# Nanobody Recognition of the MftR C-terminal Domain-Containing Protein

The target was the MftR C-terminal domain-containing protein from Actinomycetes: MQAALRILDAELTAMTAGLAASGDPDSAIAGYRRFGELIDATPSLRAYQSDTMDRFVTVAAELLAERVGLSPGDPEPQIAAAALLGLWRVQFQSLRRHLATTSDPAKLHNEVTTDVRRAARLIENGLTSSWPS
The starting nanobody, numbered like the target simply by position along the chain shown: QVQLVESGGGLVRPGGSLRLSCAASGSGFDLLTVGWYRQAPGKQRELVARINLFGEIKYADSVKGRFTISRDNAKNAVYLQMNSLKPEDTAVYYCNAGGLFTPGIGYWGQGTQVTVSS

Here is the predicted structure of the unmutated complex.
Amino acid sequence: MQAALRILDAELTAMTAGLAASGDPDSAIAGYRRFGELIDATPSLRAYQSDTMDRFVTVAAELLAERVGLSPGDPEPQIAAAALLGLWRVQFQSLRRHLATTSDPAKLHNEVTTDVRRAARLIENGLTSSWPS
Amino acid sequence: QVQLVESGGGLVRPGGSLRLSCAASGSGFDLLTVGWYRQAPGKQRELVARINLFGEIKYADSVKGRFTISRDNAKNAVYLQMNSLKPEDTAVYYCNAGGLFTPGIGYWGQGTQVTVSS
Repeated sequence: MQAALRILDAELTAMTAGLAASGDPDSAIAGYRRFGELIDATPSLRAYQSDTMDRFVTVAAELLAERVGLSPGDPEPQIAAAALLGLWRVQFQSLRRHLATTSDPAKLHNEVTTDVRRAARLIENGLTSSWPS
Repeated sequence: QVQLVESGGGLVRPGGSLRLSCAASGSGFDLLTVGWYRQAPGKQRELVARINLFGEIKYADSVKGRFTISRDNAKNAVYLQMNSLKPEDTAVYYCNAGGLFTPGIGYWGQGTQVTVSS
């Protein structure tokens, strides 16, 4: 869980830092909003993202299985990897939602992080109770 | 927070070589997808090469076999070895550090000029 949150935070921080460093923040924010809309409207871009997510799940399941002495195909590493991908989807959706109401990169980062941490606590409670130890 | 500084650009004759470096300061650089992009005057910025946190690499077709991207997380740096340089490679080269799922979005360096000319 902590390694996944570090990856998600690095991604979110890179996005919001790009906004803060822009010479035209309003245009940069409009670009991020249009990027989300373009993905929603364009099957080939959705397919690219889906393929990238599948590779992420495959690699994450391999790493998680190795740490707990299971096969990558076992349900425990598979569902844990899929849950980490679910956290990314929560982050992306949260980012799109908050971009509609603020252009302050620090406020945006805090609000998205809050949403992701809420989702992560729900997953940790469920997965930790089920995880072999 | 990550800050990126490119170096290694310059003037070189056709067929020559250059090695670009992207040095990062701050934490989390090793978790990002790092890419080299280039922009010639009057053209759109285009991907040259990228490498993600898993080591997966993508090259533009125009540079395959001539350019090699590499990553040294201990030095917080990414490199682009450019061999067999052509006049068409003349551009400002930018380092980008973005998310795993959103390459090309995030931190940008100031750029380094590469000029391939007789």

The structures and outcomes below were computed, not measured: each effect on binding is a call based on how a structure prediction model scored the interface.

1. Binding by the T102S, I105L variant was predicted to surpass that of the starting design. Both positions lie in CDR3. T102 had packed against target M15; S102 instead hydrogen-bonded to target E11, through its backbone as well, and touched F35. I105 had rested on target Y32, and L105 reached both Y32 and F35. The extra contact with aromatic F35 may have helped, but the two mutations came together and neither can be credited alone. This candidate became the current lead.

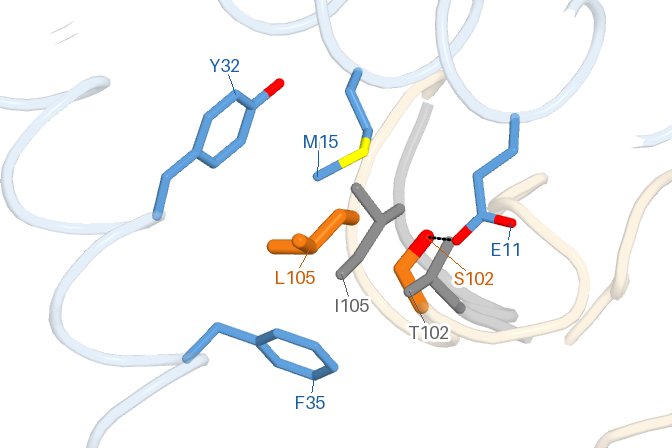
Close-up of T102S and I105L, with the old side chains in gray, the new ones in orange and target residues E11, M15, Y32 and F35 in blue. These views use one predicted model apiece and draw its polar contacts as dashes; some don't hold up in repeat predictions, and the text doesn't count them.

2. A97F yielded a binder predicted to grip the target far less firmly than the current lead. A97, in CDR3, had only grazed target A14. With phenylalanine there, the model could not place the binder reliably, so no new contacts can be read. The likeliest reason is size: a large aromatic ring replaced a single methyl group. The lead stayed as it was.

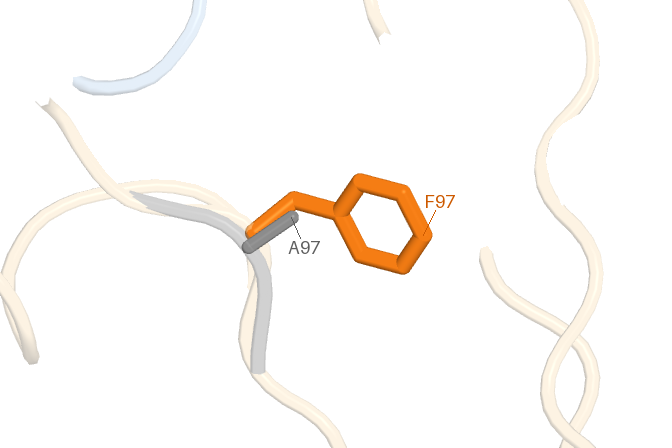
Close-up of A97F, where no target residue is close enough to be drawn.

3. The L31I, G106K variant was predicted to lose a great deal of affinity. L31, in CDR1, had packed against target R6, I7 and A10, while G106, in CDR3, sat lightly beside A14, M15, G18 and Y32. The model gave no dependable arrangement for this candidate. Lysine's long, charged side chain may have been hard to house where glycine had been, though this pair cannot show which mutation did the harm. The lead was unchanged.

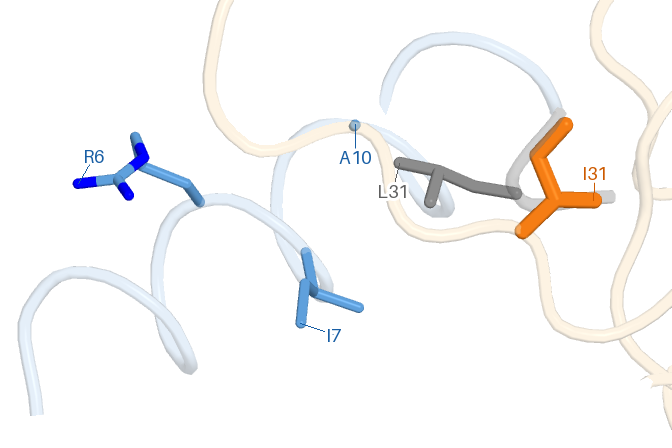
Close-up of L31I, with target residues R6, I7 and A10.

4. Two changes were made to CDR3 of the current lead: G99S and L105A. The predicted outcome for binding was a steep decline. G99 had made only slight contact with target E11, whereas L105 had packed against Y32 and F35. The variant's own pose was too uncertain to interpret. Alanine is much smaller than leucine and probably gave up nonpolar contact with those two aromatic residues, but the share due to G99S is unknown. The lead was retained.

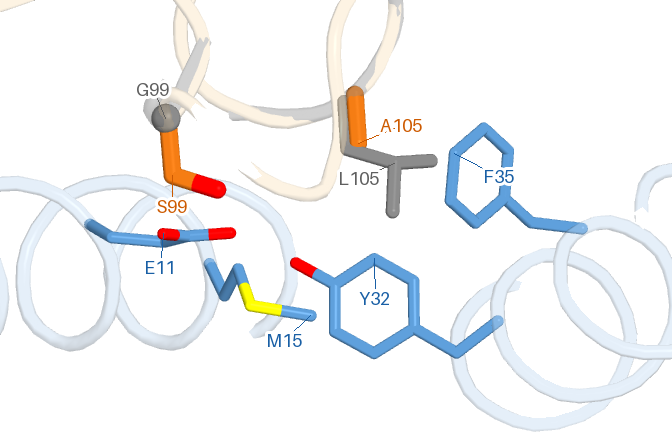
Close-up of L105A and G99S, the variant laid onto the earlier design's pose, with target residues E11, M15, Y32 and F35.

5. With F101Q applied to the current lead, binding was predicted to go down. F101, in CDR3, had packed against target E11, T52, M53, F56, L85 and W88; Q101 kept only W88. Nearby, S102 lost its hydrogen bond to E11 and F54 its contact with R55, while L32 gained A14 and L100 gained W88. Glutamine's polar side chain is probably a poor substitute among so many nonpolar neighbors. The lead stayed in place.

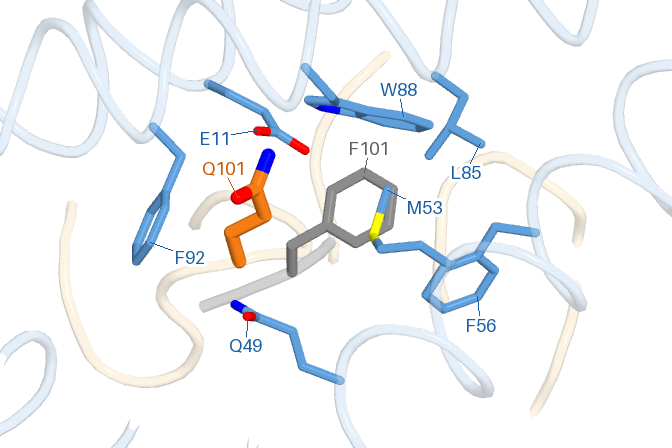
Close-up of F101Q, with target residues E11, Q49, M53, F56, L85, W88 and F92.

6. Binding by the L100R, F101H variant was predicted to trail far behind that of the current lead. In the lead, L100 packed against target I7 and T52 while its backbone hydrogen-bonded to Y48, and F101 filled the broad contact just described. No trustworthy pose emerged for the double mutant. Replacing two neighboring nonpolar side chains with more polar ones probably weakened the center of CDR3, but the two effects cannot be separated. The lead was not replaced.

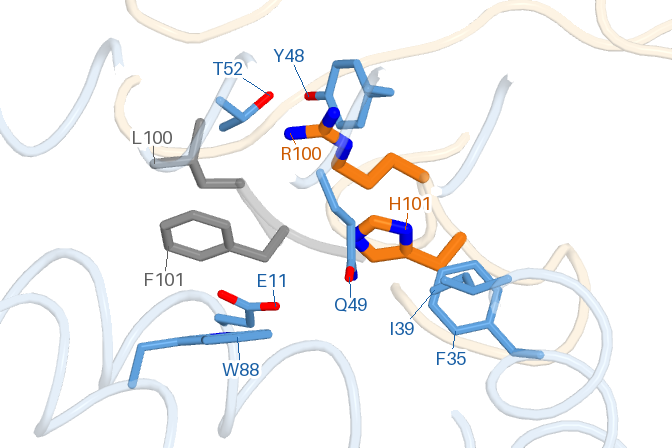
Close-up of F101H and L100R, the variant laid onto the earlier design's pose, with target residues E11, F35, I39, Y48, Q49, T52 and W88.

7. E56L yielded a binder predicted to grip the target more firmly than the current lead. E56, in CDR2, had formed a salt bridge with target R55; L56 gave that up and packed against D51. Elsewhere, T33 gained packing on Y48, and N52 gained a hydrogen bond to T52. The contacts at position 56 do not themselves explain the improvement, since a charge pair was lost; the gains nearby may have contributed. This candidate became the current lead.

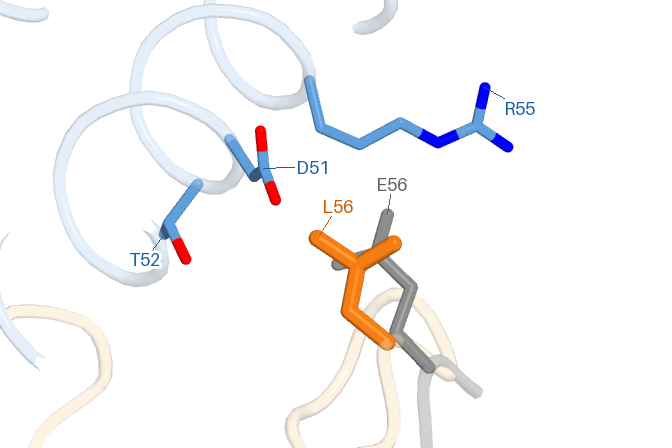
Close-up of E56L, with target residues D51, T52 and R55.

8. The L31I variant was predicted to lose affinity for the target. This tested alone a CDR1 mutation seen earlier in a pair. I31 still touched target R6, I7 and A10, and D30 even gained a salt bridge with R6, but T33 lost its packing on Y48. Isoleucine is as nonpolar as leucine but branches closer to the backbone, so shape may matter here. The lead remained in force.

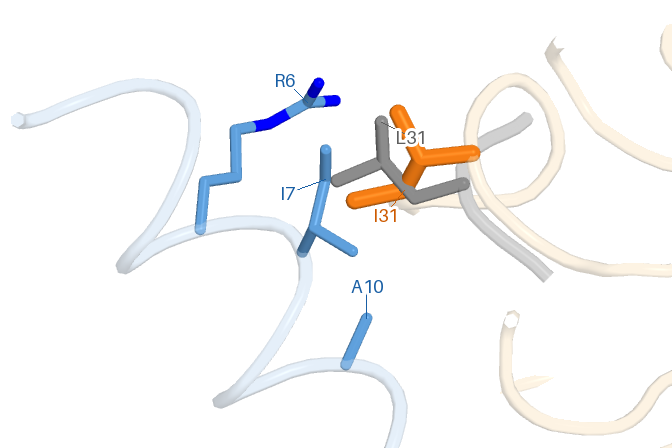
Close-up of L31I in the later lead, with target residues R6, I7 and A10.

9. A single change was made in CDR3: L100K. The predicted outcome was a large decline. L100 had packed against target I7 and T52, with a backbone hydrogen bond to Y48. K100 packed against T52 and M53 instead, and that hydrogen bond vanished. T33 and R50 also lost their contacts with Y48, although L32 gained E11 and A14, and F54 gained A60. A charged side chain probably suits this spot less well than leucine. The lead was kept.

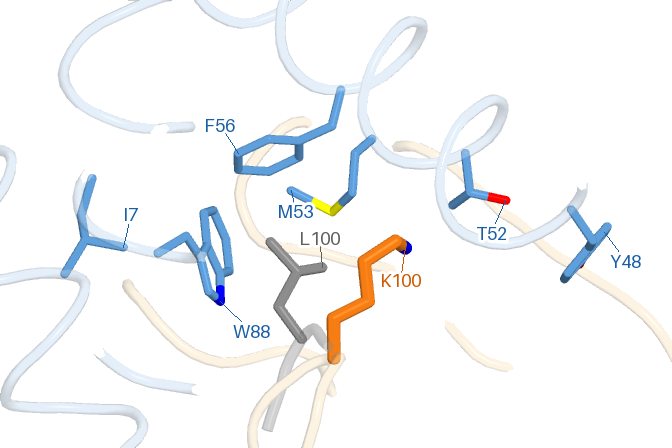
Close-up of L100K, with target residues I7, Y48, T52, M53, F56 and W88.

10. With F101M applied, binding was predicted to go up. M101 retained the backbone hydrogen bond to target E11 and the packing on T52, M53 and W88. It gave up F56 and L85 but gained F92, which S102 now touched too; F54 gained T52, and L105 lost Y32. Methionine is nonpolar, like phenylalanine, which may be why it was tolerated here; why it did better is less clear from the contacts. This candidate became the current lead.

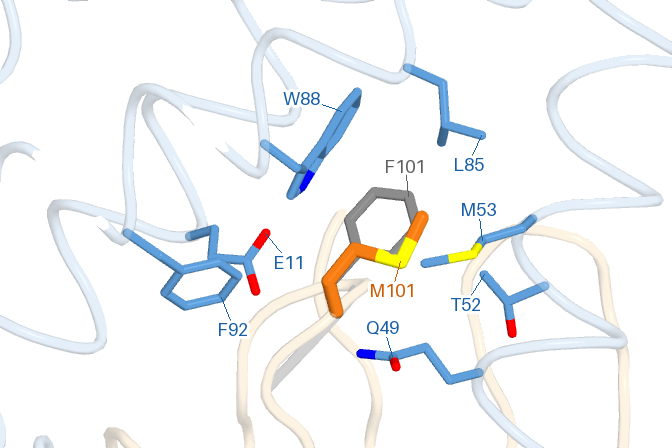
Close-up of F101M, with target residues E11, Q49, T52, M53, L85, W88 and F92.

11. Binding by the R50L, M101F variant was predicted to surpass that of the current lead. R50, in CDR2, had packed on target Y48; L50 packed on both L45 and Y48. F101, restored, kept the contacts of M101 and added L85 and a backbone hydrogen bond to Q49. L47 gained T42 and L45, L56 gained Y48, and F54 lost T52. Uncharged leucine may suit L45 better than arginine did. Because methionine had earlier outdone phenylalanine at 101, the gain cannot simply be assigned to F101, and R50L was not tested alone. This candidate became the current lead.

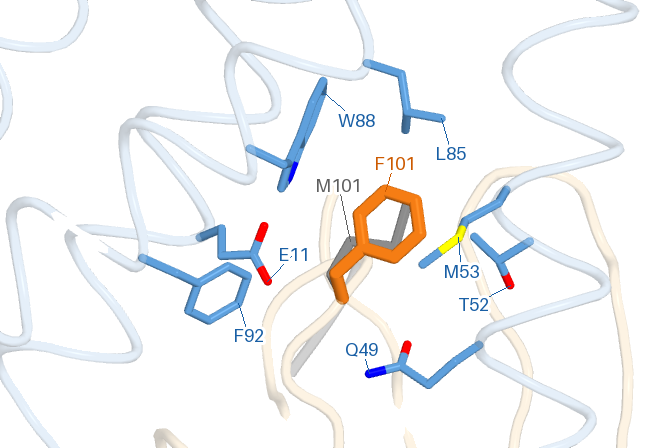
Close-up of M101F, with target residues E11, Q49, T52, M53, L85, W88 and F92.

12. G106A yielded a binder predicted to grip the target far less firmly than the current lead. G106 had come close to target A14 and G18 in passing; A106 packed directly on A14. Meanwhile L31 lost I7, F101 exchanged F92 for F56, and S102 lost M15, while Y37 gained L38. Even one added methyl group may have crowded this part of CDR3. The lead stood.

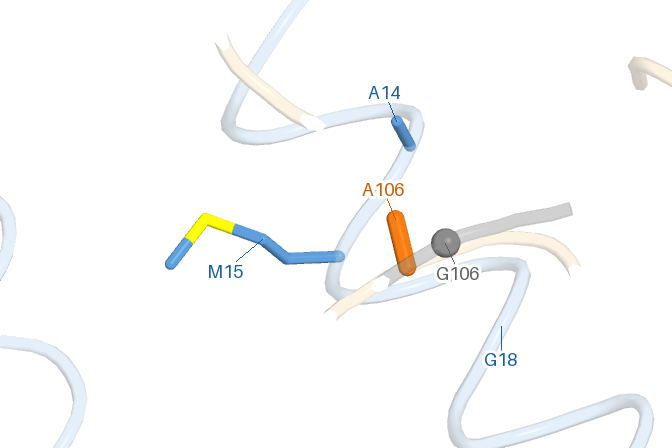
Close-up of G106A, with target residues A14, M15 and G18.

13. The K58N, L100F variant was predicted to lose a great deal of affinity. K58, in CDR2, had formed a salt bridge with target D51 and packed on A47, Y48 and D51; N58 kept only Y48. F100 lost I7 and the backbone hydrogen bond to Y48, holding the one to E11 and packing on T52 and W88. T33 lost Y48 and L47 lost T42, against gains of R55 by L56 and Y32 by S102. Losing the charge pair with D51 is a plausible cause, but L100F may be equally to blame. The lead was unaltered.

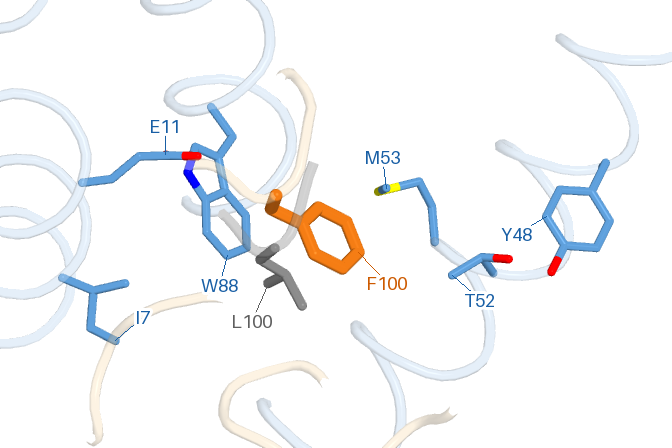
Close-up of L100F, with target residues I7, E11, Y48, T52, M53 and W88.

14. One change was made in CDR2: L53I. The predicted outcome for binding was essentially no change. L53 had packed on target I7, and I53 did the same, though L31 lost its own contact with I7. The two side chains are equally nonpolar and similar in size, which probably explains the tie. With no gain to carry forward, the lead remained.

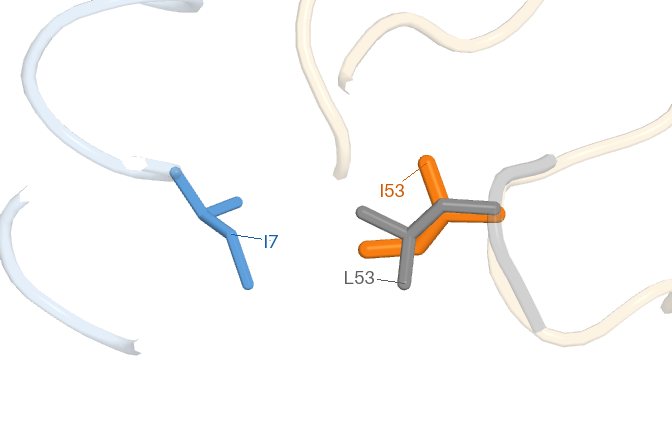
Close-up of L53I, with target residue I7.

15. With F101Y applied, binding was predicted to go down sharply. Y101 still packed on target M53, L85 and W88, but lost T52, F92 and the backbone hydrogen bonds to E11 and Q49. T33 lost Y48 and L47 lost T42, while L32 gained E11 and A14, and L56 gained a backbone hydrogen bond to Y48. Tyrosine's added hydroxyl was probably unwelcome among these mostly nonpolar neighbors. The lead was not displaced.

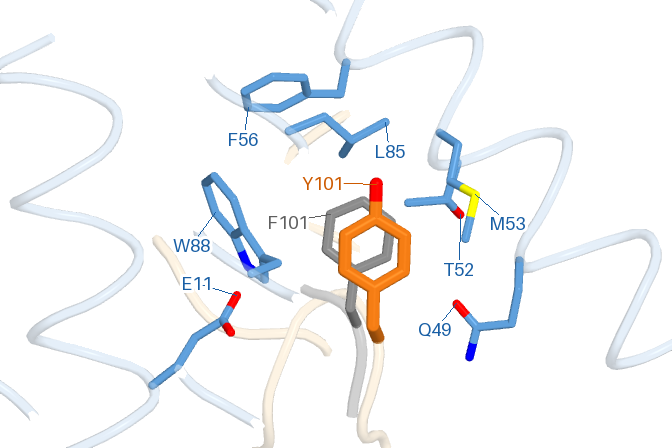
Close-up of F101Y, with target residues E11, Q49, T52, M53, F56, L85 and W88.

The overall best was the candidate carrying R50L, E56L, T102S and I105L, with F101 as at the start. It was predicted to bind far better than the starting design: QVQLVESGGGLVRPGGSLRLSCAASGSGFDLLTVGWYRQAPGKQRELVALINLFGLIKYADSVKGRFTISRDNAKNAVYLQMNSLKPEDTAVYYCNAGGLFSPGLGYWGQGTQVTVSS

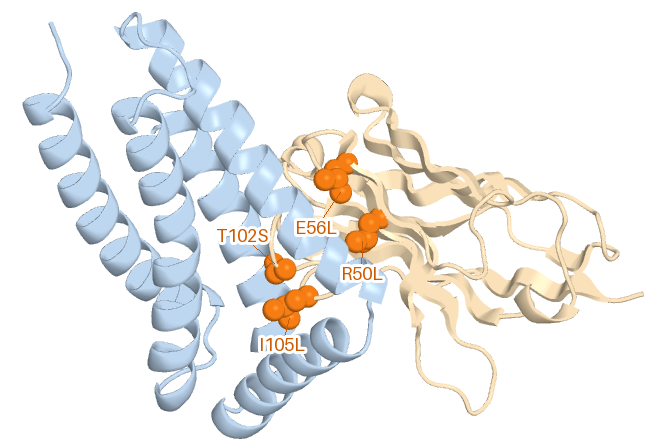
The whole final complex, with the target in pale blue, the binder in pale orange and the side chains that differ from the start as orange spheres.

What this target wants from a binder, as far as the predictions go, is a nonpolar CDR3 core with close-fitting surroundings. Position 101 carries the broadest contact and favors phenylalanine or methionine; glutamine and tyrosine fared worse, as did histidine in a pair. Position 100 favors leucine: lysine alone was costly, and arginine and phenylalanine failed in pairs. Leucine is also favored at 31, while 53 accepts leucine or isoleucine alike. At 105, leucine appears in the best design and alanine in a poor pair, which hints at a need for bulk. Leucine at 56 was favored on its own, and leucine at 50 only alongside a second mutation. Serine at 102, near E11, likewise came with a partner. K58 is probably worth keeping for its salt bridge with D51, though its loss was never tested alone. The predictions advise against bulk at 97 and against any side chain larger than glycine's at 106.